Researcher: The target is an acylphosphatase from an unclassified Lachnospiraceae bacterium, and the binder is a nanobody, numbered sequentially rather than by an antibody scheme.

Target sequence: MGKILKAFLGLNQKEETFVPKEGAIREHFIFTGRVQGVGFRYRAGNLAAHYGVTGWVRNNADGSVEAEMQGREEELDKIVQALQQDSYIRIDWLERDRMEPEPGERKFSVRY

Starting nanobody: QVQLVESGGGSVQAGGSLRLSCAASGSIENDISAGWYRQAPGKQRELVAAITVYGTIRYADFVKGRFTISRDNAKNTVYLQMNSLKPEDTAVYYCKAQEIPLGFVPSIYSYWGQGTQVTVSS

Predicted starting complex, target first:
């Protein structure tokens, strides 16, 4: 029973299955719309795991969702597209800004 | 294609007011949210305010009630009323529109204006 299976089952919080990728960028996101109380953070975490994207996501007090995501730009774009396609999520305004990468980051965390 | 034309920039004394306008034209196929960004020399472009297609408004923290964003859908125009201007507000102000298509391959399409200079002198 390897580390990958434990991480998939939630039995191991260490996410060594994420390998840092060459050419990874880091972006800061603010999502505005119907984005809280609709499973956004759970969906984002699953998508991040699928694409090997690292970073974090949280609900802000103003009703927005904030994230930092690190991976190849096309992978970040696919996560955003998948969130837009969710039947309960409605993104009405997206802020997205390039920022300095975090070279040692190996996981995606949901923050509360 | 969507084209955005900003107007209303200029020079004012600290404490003064300006109203920026952003008129949208061209082929608009979907609902559009719009906003204002600014960029001072040597700094990154930052959000000032946004108004969504559903009327939700976001302001940057530095606005602190001094600016008001609004829209006139009949004129396809978004406004930024800027009051109590400070020298720190000196920047090029850019209008941004986001078109969020429904259906096929949902992507967020962004359109930028060319910018309008705002200069606030002491």
């Amino acid at each position: 029973m390897g580390k990958i299976l434990k991480a998939f089952l939630g039995l191991n919080q260490k996410e060594e299955t994420f390998v840092p990728k060459e050419g990874a960028i880091r972006e800061h996101f603010i999502f505005t719309g119907r984005v809280q109380g609709v499973g956004f953070r759970y969906r984002a975490g699953n998508l991040a795991a699928h694409y090997g994207v690292t970073g974090w996501v949280r609900n802000n007090a103003d009703g927005s969702v904030e994230a930092e995501m690190q991976g190849r730009e096309e992978e970040l774009d696919k996560i955003v597209q998948a969130l837009q396609q969710d039947s309960y999520i409605r993104i009405d305004w997206l802020e997205r800004d390039r920022m300095e990468p975090e070279p040692g980051e190996r996981k995606f965390s949901v923050r509360y | 294609q969507v084209q955005l034309v900003e107007s209303g920039g200029g020079s004012v004394q600290a404490g003064g007011s300006l109203r920026l306008s952003c008129a949208a034209s061209g082929s608009i196929e979907n609902d559009i949210s719009a906003g204002w960004y600014r960029q001072a020399p040597g700094k990154q472009r930052e959000l000032v305010a946004a108004i969504t297609v559903y009327g939700t408004i976001r302001y940057a923290d530095f606005v602190k009630g001094r600016f008001t964003i609004s829209r006139d859908n009949a004129k396809n125009t978004v406004y930024l009323q800027m009051n109590s201007l400070k020298p720190e507000d000196t920047a090029v102000y850019y209008c941004k529109a986001q078109e969020i298509p429904l259906g096929f391959v949902p992507s967020i399409y962004s359109y930028w204006g060319q910018g309008t200079q705002v200069t606030v002198s002491s």

How does it sit?

Modeller: Every structure and binding effect here is computed, not measured. Binder residues S33, Y37, A50, K96 and Q98 surround target W93, on a strand whose backbone hydrogen-bonds with S33 and Q98. In CDR2, T52 and Y54 rest against target D92, with Y54 also touching R90, while R58 lies on target I30 and forms salt bridges to D62 and E95. Framework L47 also meets E95. In CDR3, I100 contacts target D92, P106 meets Q85, and I108 meets Q84 and L94.

Researcher: What does Y54R do in the binder's CDR2?

Modeller: The modelled interface improves, making this mutant the running best. Arginine keeps tyrosine's contacts with target R90 and D92 and adds a salt bridge to D92. That attraction seems to outweigh having a positive charge near R90.

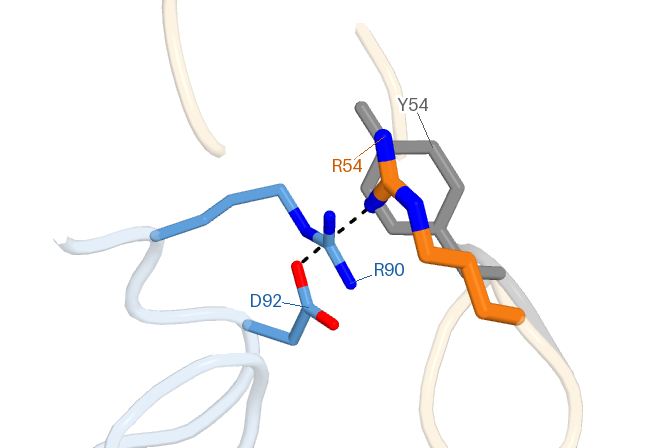
Y54R beside target R90 and D92, with the old side chain gray, the new one orange and target residues blue. The close-ups each come from a single predicted structure, whose polar contacts are dashed; a bond that most other predictions lack is treated as absent in the text.

Researcher: And R54K, from there?

Modeller: It gives a predicted loss. Lysine still touches target R90 but loses the salt bridge to D92. Positive charge alone appears insufficient; arginine's longer reach and broad guanidinium group may matter.

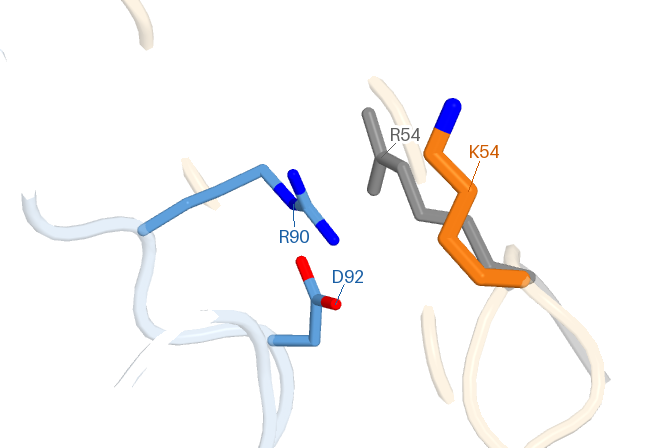
R54K with target R90 and D92.

Researcher: What about R58K, also in CDR2?

Modeller: The modelled interface deteriorates sharply. Arginine lies on target I30 and bridges both D62 and E95, whereas lysine keeps only E95. Elsewhere, binder K96 gains a hydrogen bond to the backbone of target L94, and P106 loses contact with target Q81. Lysine probably cannot span both acids.

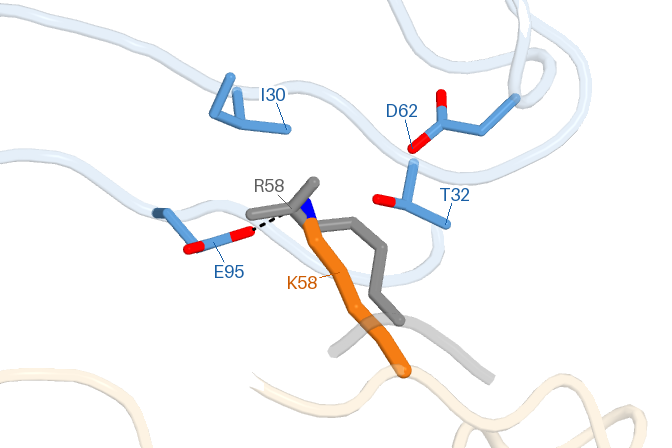
R58K among target I30, T32, D62 and E95.

Researcher: How does R54N compare with the running best?

Modeller: A large predicted loss follows. Asparagine hydrogen-bonds to target D92 but gives up the salt bridge and the packing against R90 and D92. A short, neutral donor looks like a poor substitute.

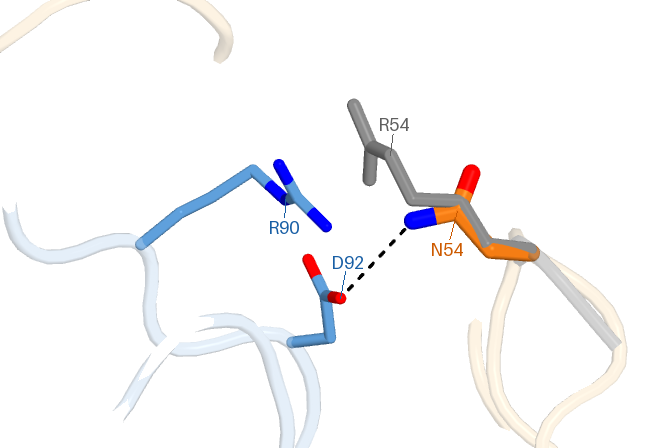
R54N near target R90 and D92.

Researcher: What happens with G35L+K96E?

Modeller: The predicted loss is large, and the mutant has no reliable placement on the target. In the running best, G35 in CDR1 grazes target W93 and K96 in CDR3 lies against it. Leucine could crowd that ring, and glutamate reverses a charge on a face carrying acidic residues, but their effects cannot be separated.

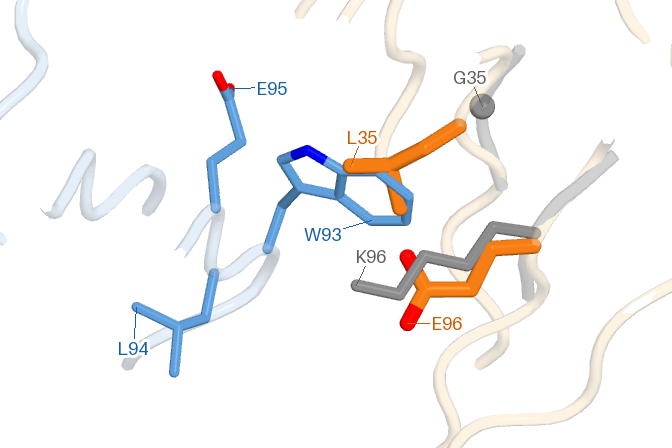
G35L+K96E laid onto the earlier design's pose, with target W93, L94 and E95.

Researcher: And A50D in CDR2?

Modeller: The modelled interface deteriorates severely, leaving no trustworthy pose. Alanine sits against target W93. Aspartate would put a charge beside that ring and near target E95, which is probably costly.

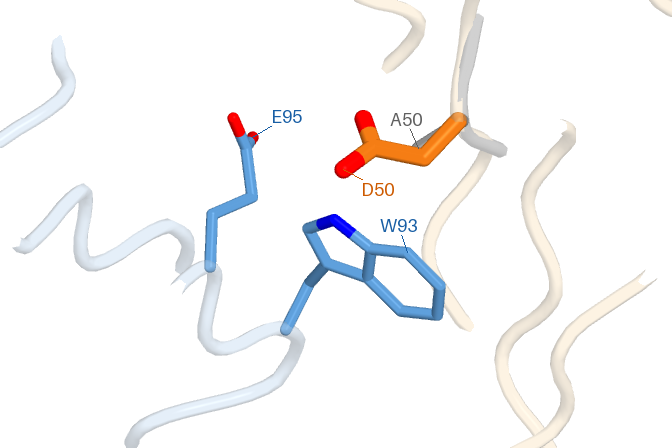
A50D overlaid on the earlier design's pose, beside target W93 and E95.

Researcher: What does R54S give?

Modeller: A predicted loss. Serine only brushes target D92, apparently too short to replace arginine's salt bridge or its contact with R90. Binder P106 also leaves target Q81.

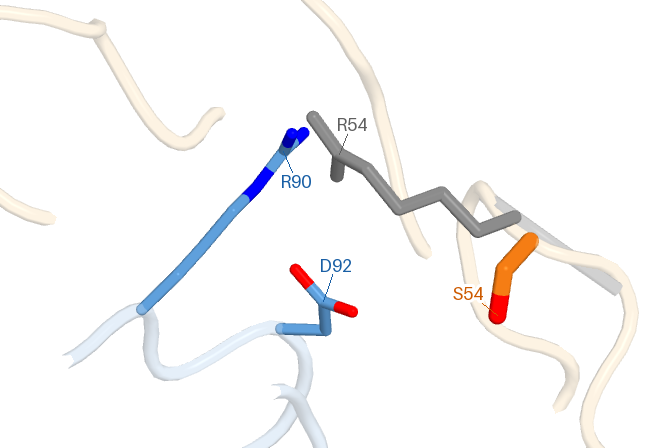
R54S alongside target R90 and D92.

Researcher: And R54Q?

Modeller: The modelled interface deteriorates. Glutamine is uncharged and only skims target R90 and D92, and binder P106 again loses Q81. The missing salt bridge is a likely cause, though the contacts don't explain why glutamine and serine cost less than asparagine.

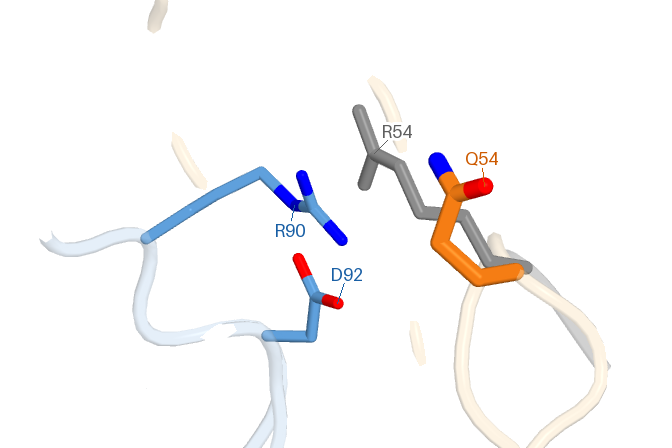
R54Q next to target R90 and D92.

Researcher: How about R54E+Q98L?

Modeller: Together they bring a large predicted loss, with no dependable pose. Glutamate would face target D92 with a like charge, replacing a salt bridge. In CDR3, Q98 touches target W93 and hydrogen-bonds to the L94 backbone, a bond leucine's side chain cannot make. Either substitution could be responsible.

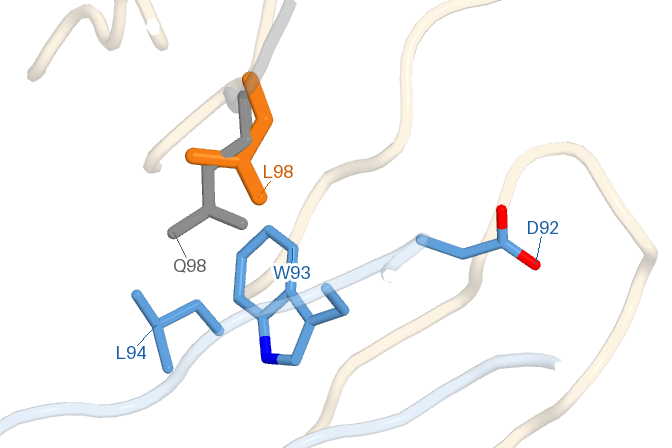
Q98L, with the mutant laid onto the earlier design's pose, near target D92, W93 and L94.

Researcher: What comes of R54G?

Modeller: The modelled interface deteriorates greatly. Without a side chain, position 54 loses the salt bridge and target R90, and hardly meets D92. Binder V53 now touches D92, but that apparently cannot compensate. Glycine may also loosen the loop.

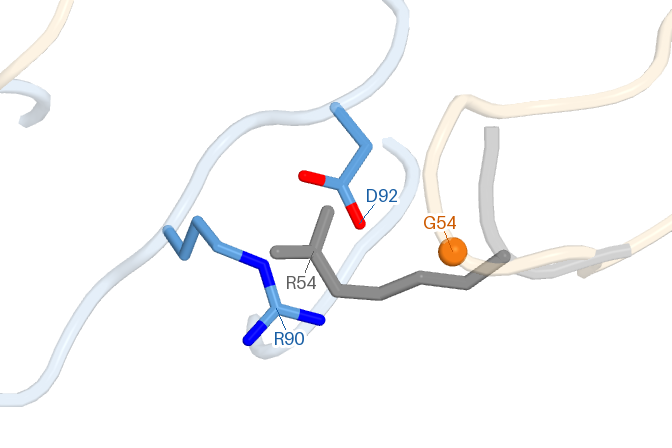
R54G with target R90 and D92.

Researcher: And T52R, in the same loop?

Modeller: It produces a large predicted loss, and no convincing pose emerges. Threonine rests against target D92. Arginine could pair with that acid in principle, but probably lacks room here.

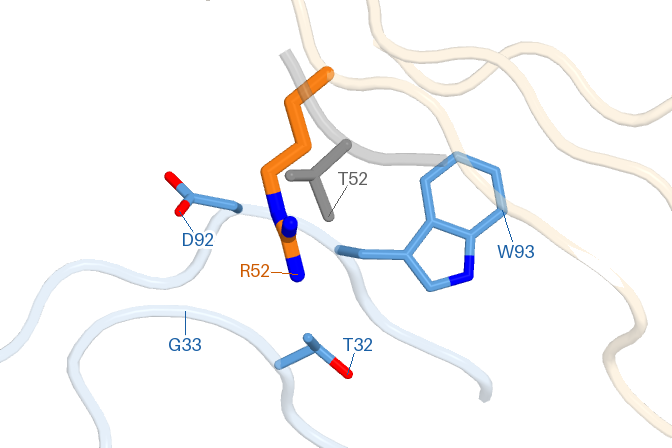
T52R near target T32, G33, D92 and W93.

Researcher: What does A50N do?

Modeller: The modelled interface deteriorates substantially. Asparagine still meets target W93, but binder L47 loses target E95 and binder R58 loses target I30. Taken with aspartate, this suggests that a larger, polar side chain here disturbs the surrounding fit.

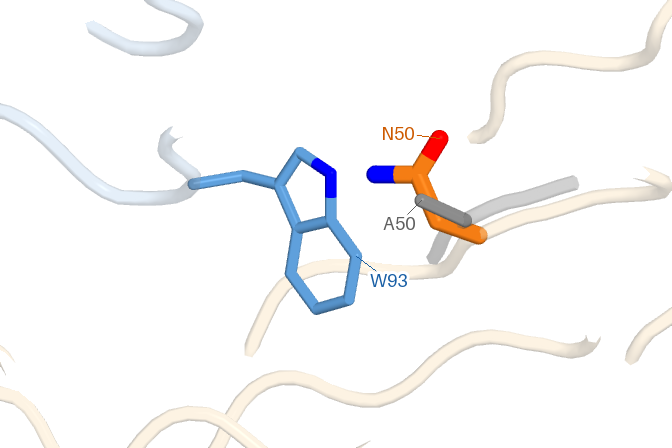
A50N beside target W93.

Researcher: What about A34L+L102K?

Modeller: That is a predicted gain, and both substitutions enter the running best. In CDR1, L34 grazes target W93 just as alanine does. In CDR3, L102 has no lasting target contact, whereas K102 hydrogen-bonds to the backbone of target Q84, D86 and I89. Binder I100 gains contacts with target I91 and W93, and the F104 backbone hydrogen-bonds to target Q85. Lysine's amine suits the exposed carbonyls around a helix end and may anchor the loop, but neither substitution is tested alone.

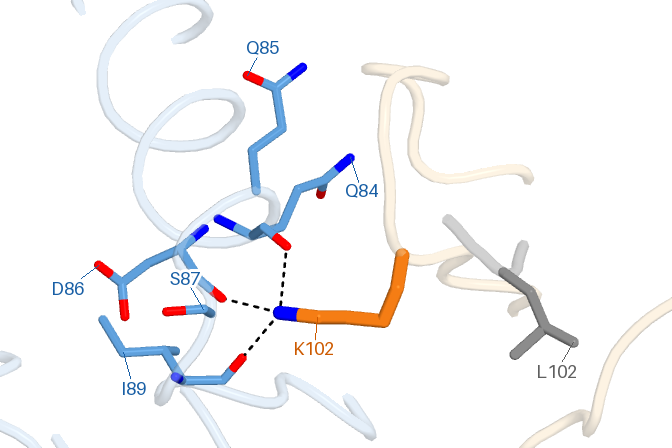
L102K with target Q84, Q85, D86, S87 and I89.

Researcher: And V105T+I108V, both in CDR3?

Modeller: The modelled interface is essentially unchanged, so neither is kept. Position 105 has no stable target contact with either side chain. Shortening I108 to valine reduces its contact with target L94 to a graze, which appears tolerable in this pair.

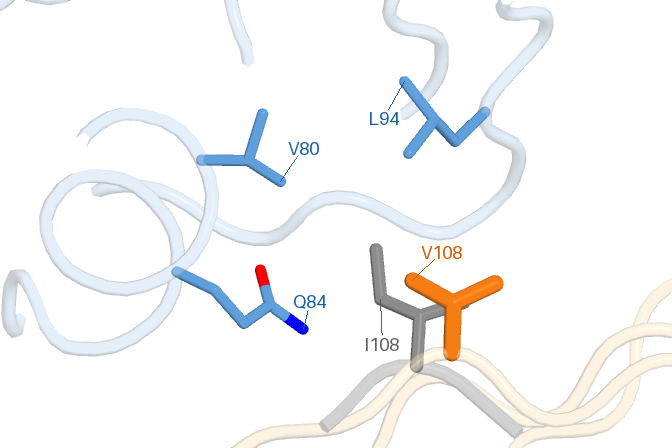
I108V near target V80, Q84 and L94.

Researcher: How does P101T fare?

Modeller: The modelled interface improves, and this becomes the running best. The CDR3 proline brushes target Q84, while threonine makes no persistent contact. Binder Q98 gains packing against target L94, and I100 loses W93. Direct contacts don't explain the gain; removing proline's backbone constraint may let the loop settle differently.

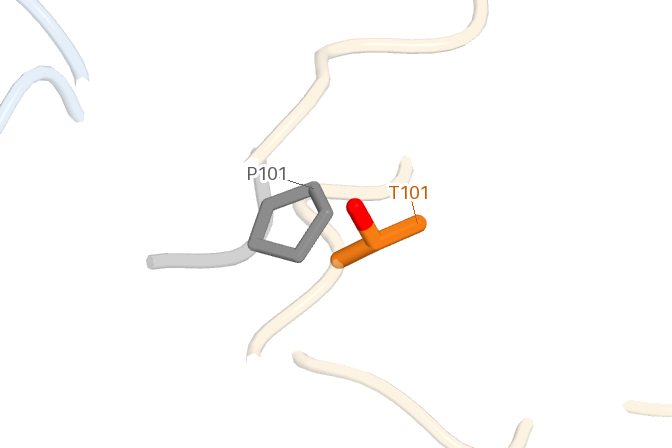
P101T, with no target residue close enough to be drawn.

Researcher: What happens with G35Y?

Modeller: A large predicted loss, with no credible pose. Glycine only just touches target W93, so a tyrosine ring probably takes space the tryptophan needs. That would also fit the result of G35L+K96E.

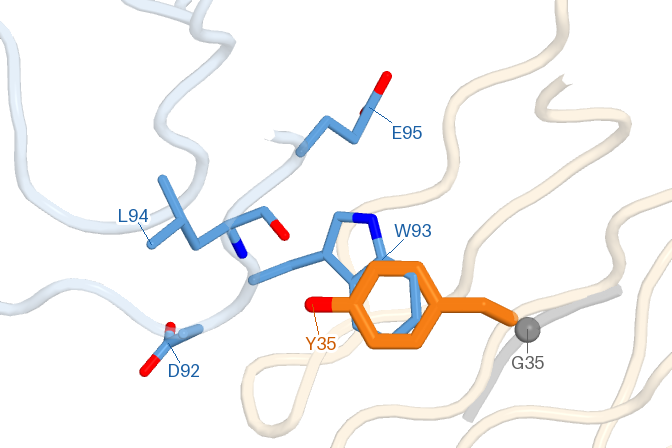
G35Y laid onto the earlier design's pose, with target D92, W93, L94 and E95.

Researcher: And R54W?

Modeller: The modelled interface deteriorates markedly. Tryptophan stays against target R90 but loses the salt bridge to D92, although binder L47 gains contact with target W93. Bulk apparently cannot replace the charge pair.

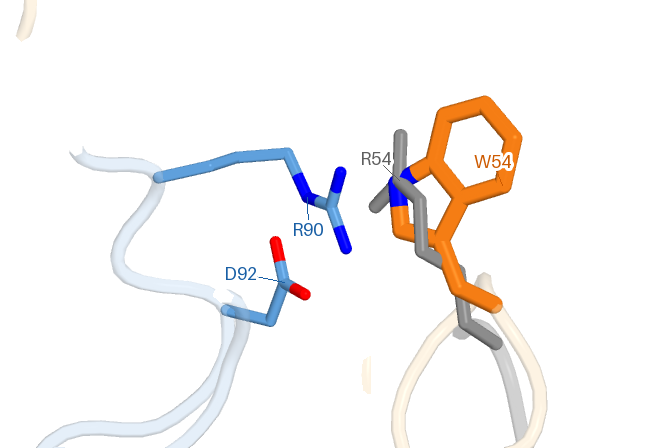
R54W beside target R90 and D92.

Researcher: Which design is best overall?

Modeller: The one carrying A34L+Y54R+P101T+L102K. It shows a large predicted gain over the start, with moderate confidence in its modelled interface. Binder T56 touches target T32 in this model, but the K102 hydrogen bonds are not among its steady contacts, so their role is uncertain.

Final nanobody: QVQLVESGGGSVQAGGSLRLSCAASGSIENDISLGWYRQAPGKQRELVAAITVRGTIRYADFVKGRFTISRDNAKNTVYLQMNSLKPEDTAVYYCKAQEITKGFVPSIYSYWGQGTQVTVSS

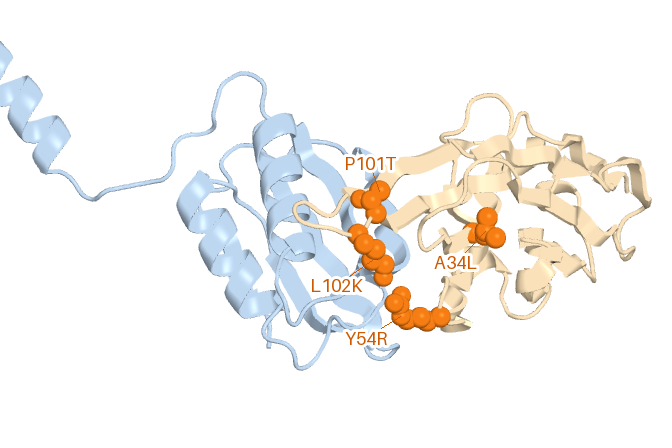
The whole final complex, with the target pale blue, the binder pale orange and side chains that differ from the start as orange spheres.

Researcher: What does this target want from a binder?

Modeller: The predictions favor a close fit around target W93, with arginines reaching the nearby acids. Binder R54 pairs with D92, and R58 spans D62 and E95 while lying on I30; lysine replaces neither. They favor small side chains beside the strand: glycine at 35, alanine at 50 and threonine at 52. Binder Y37, K96 and Q98 line W93, and S33 and Q98 hydrogen-bond to the strand's backbone, though these positions are not tested singly. In CDR3, the models prefer threonine to proline at 101, and lysine at 102 together with leucine at 34 in CDR1. They argue against bulk at 35 or 52, larger polar residues at 50, losing either arginine and, more tentatively, adding acids to this face.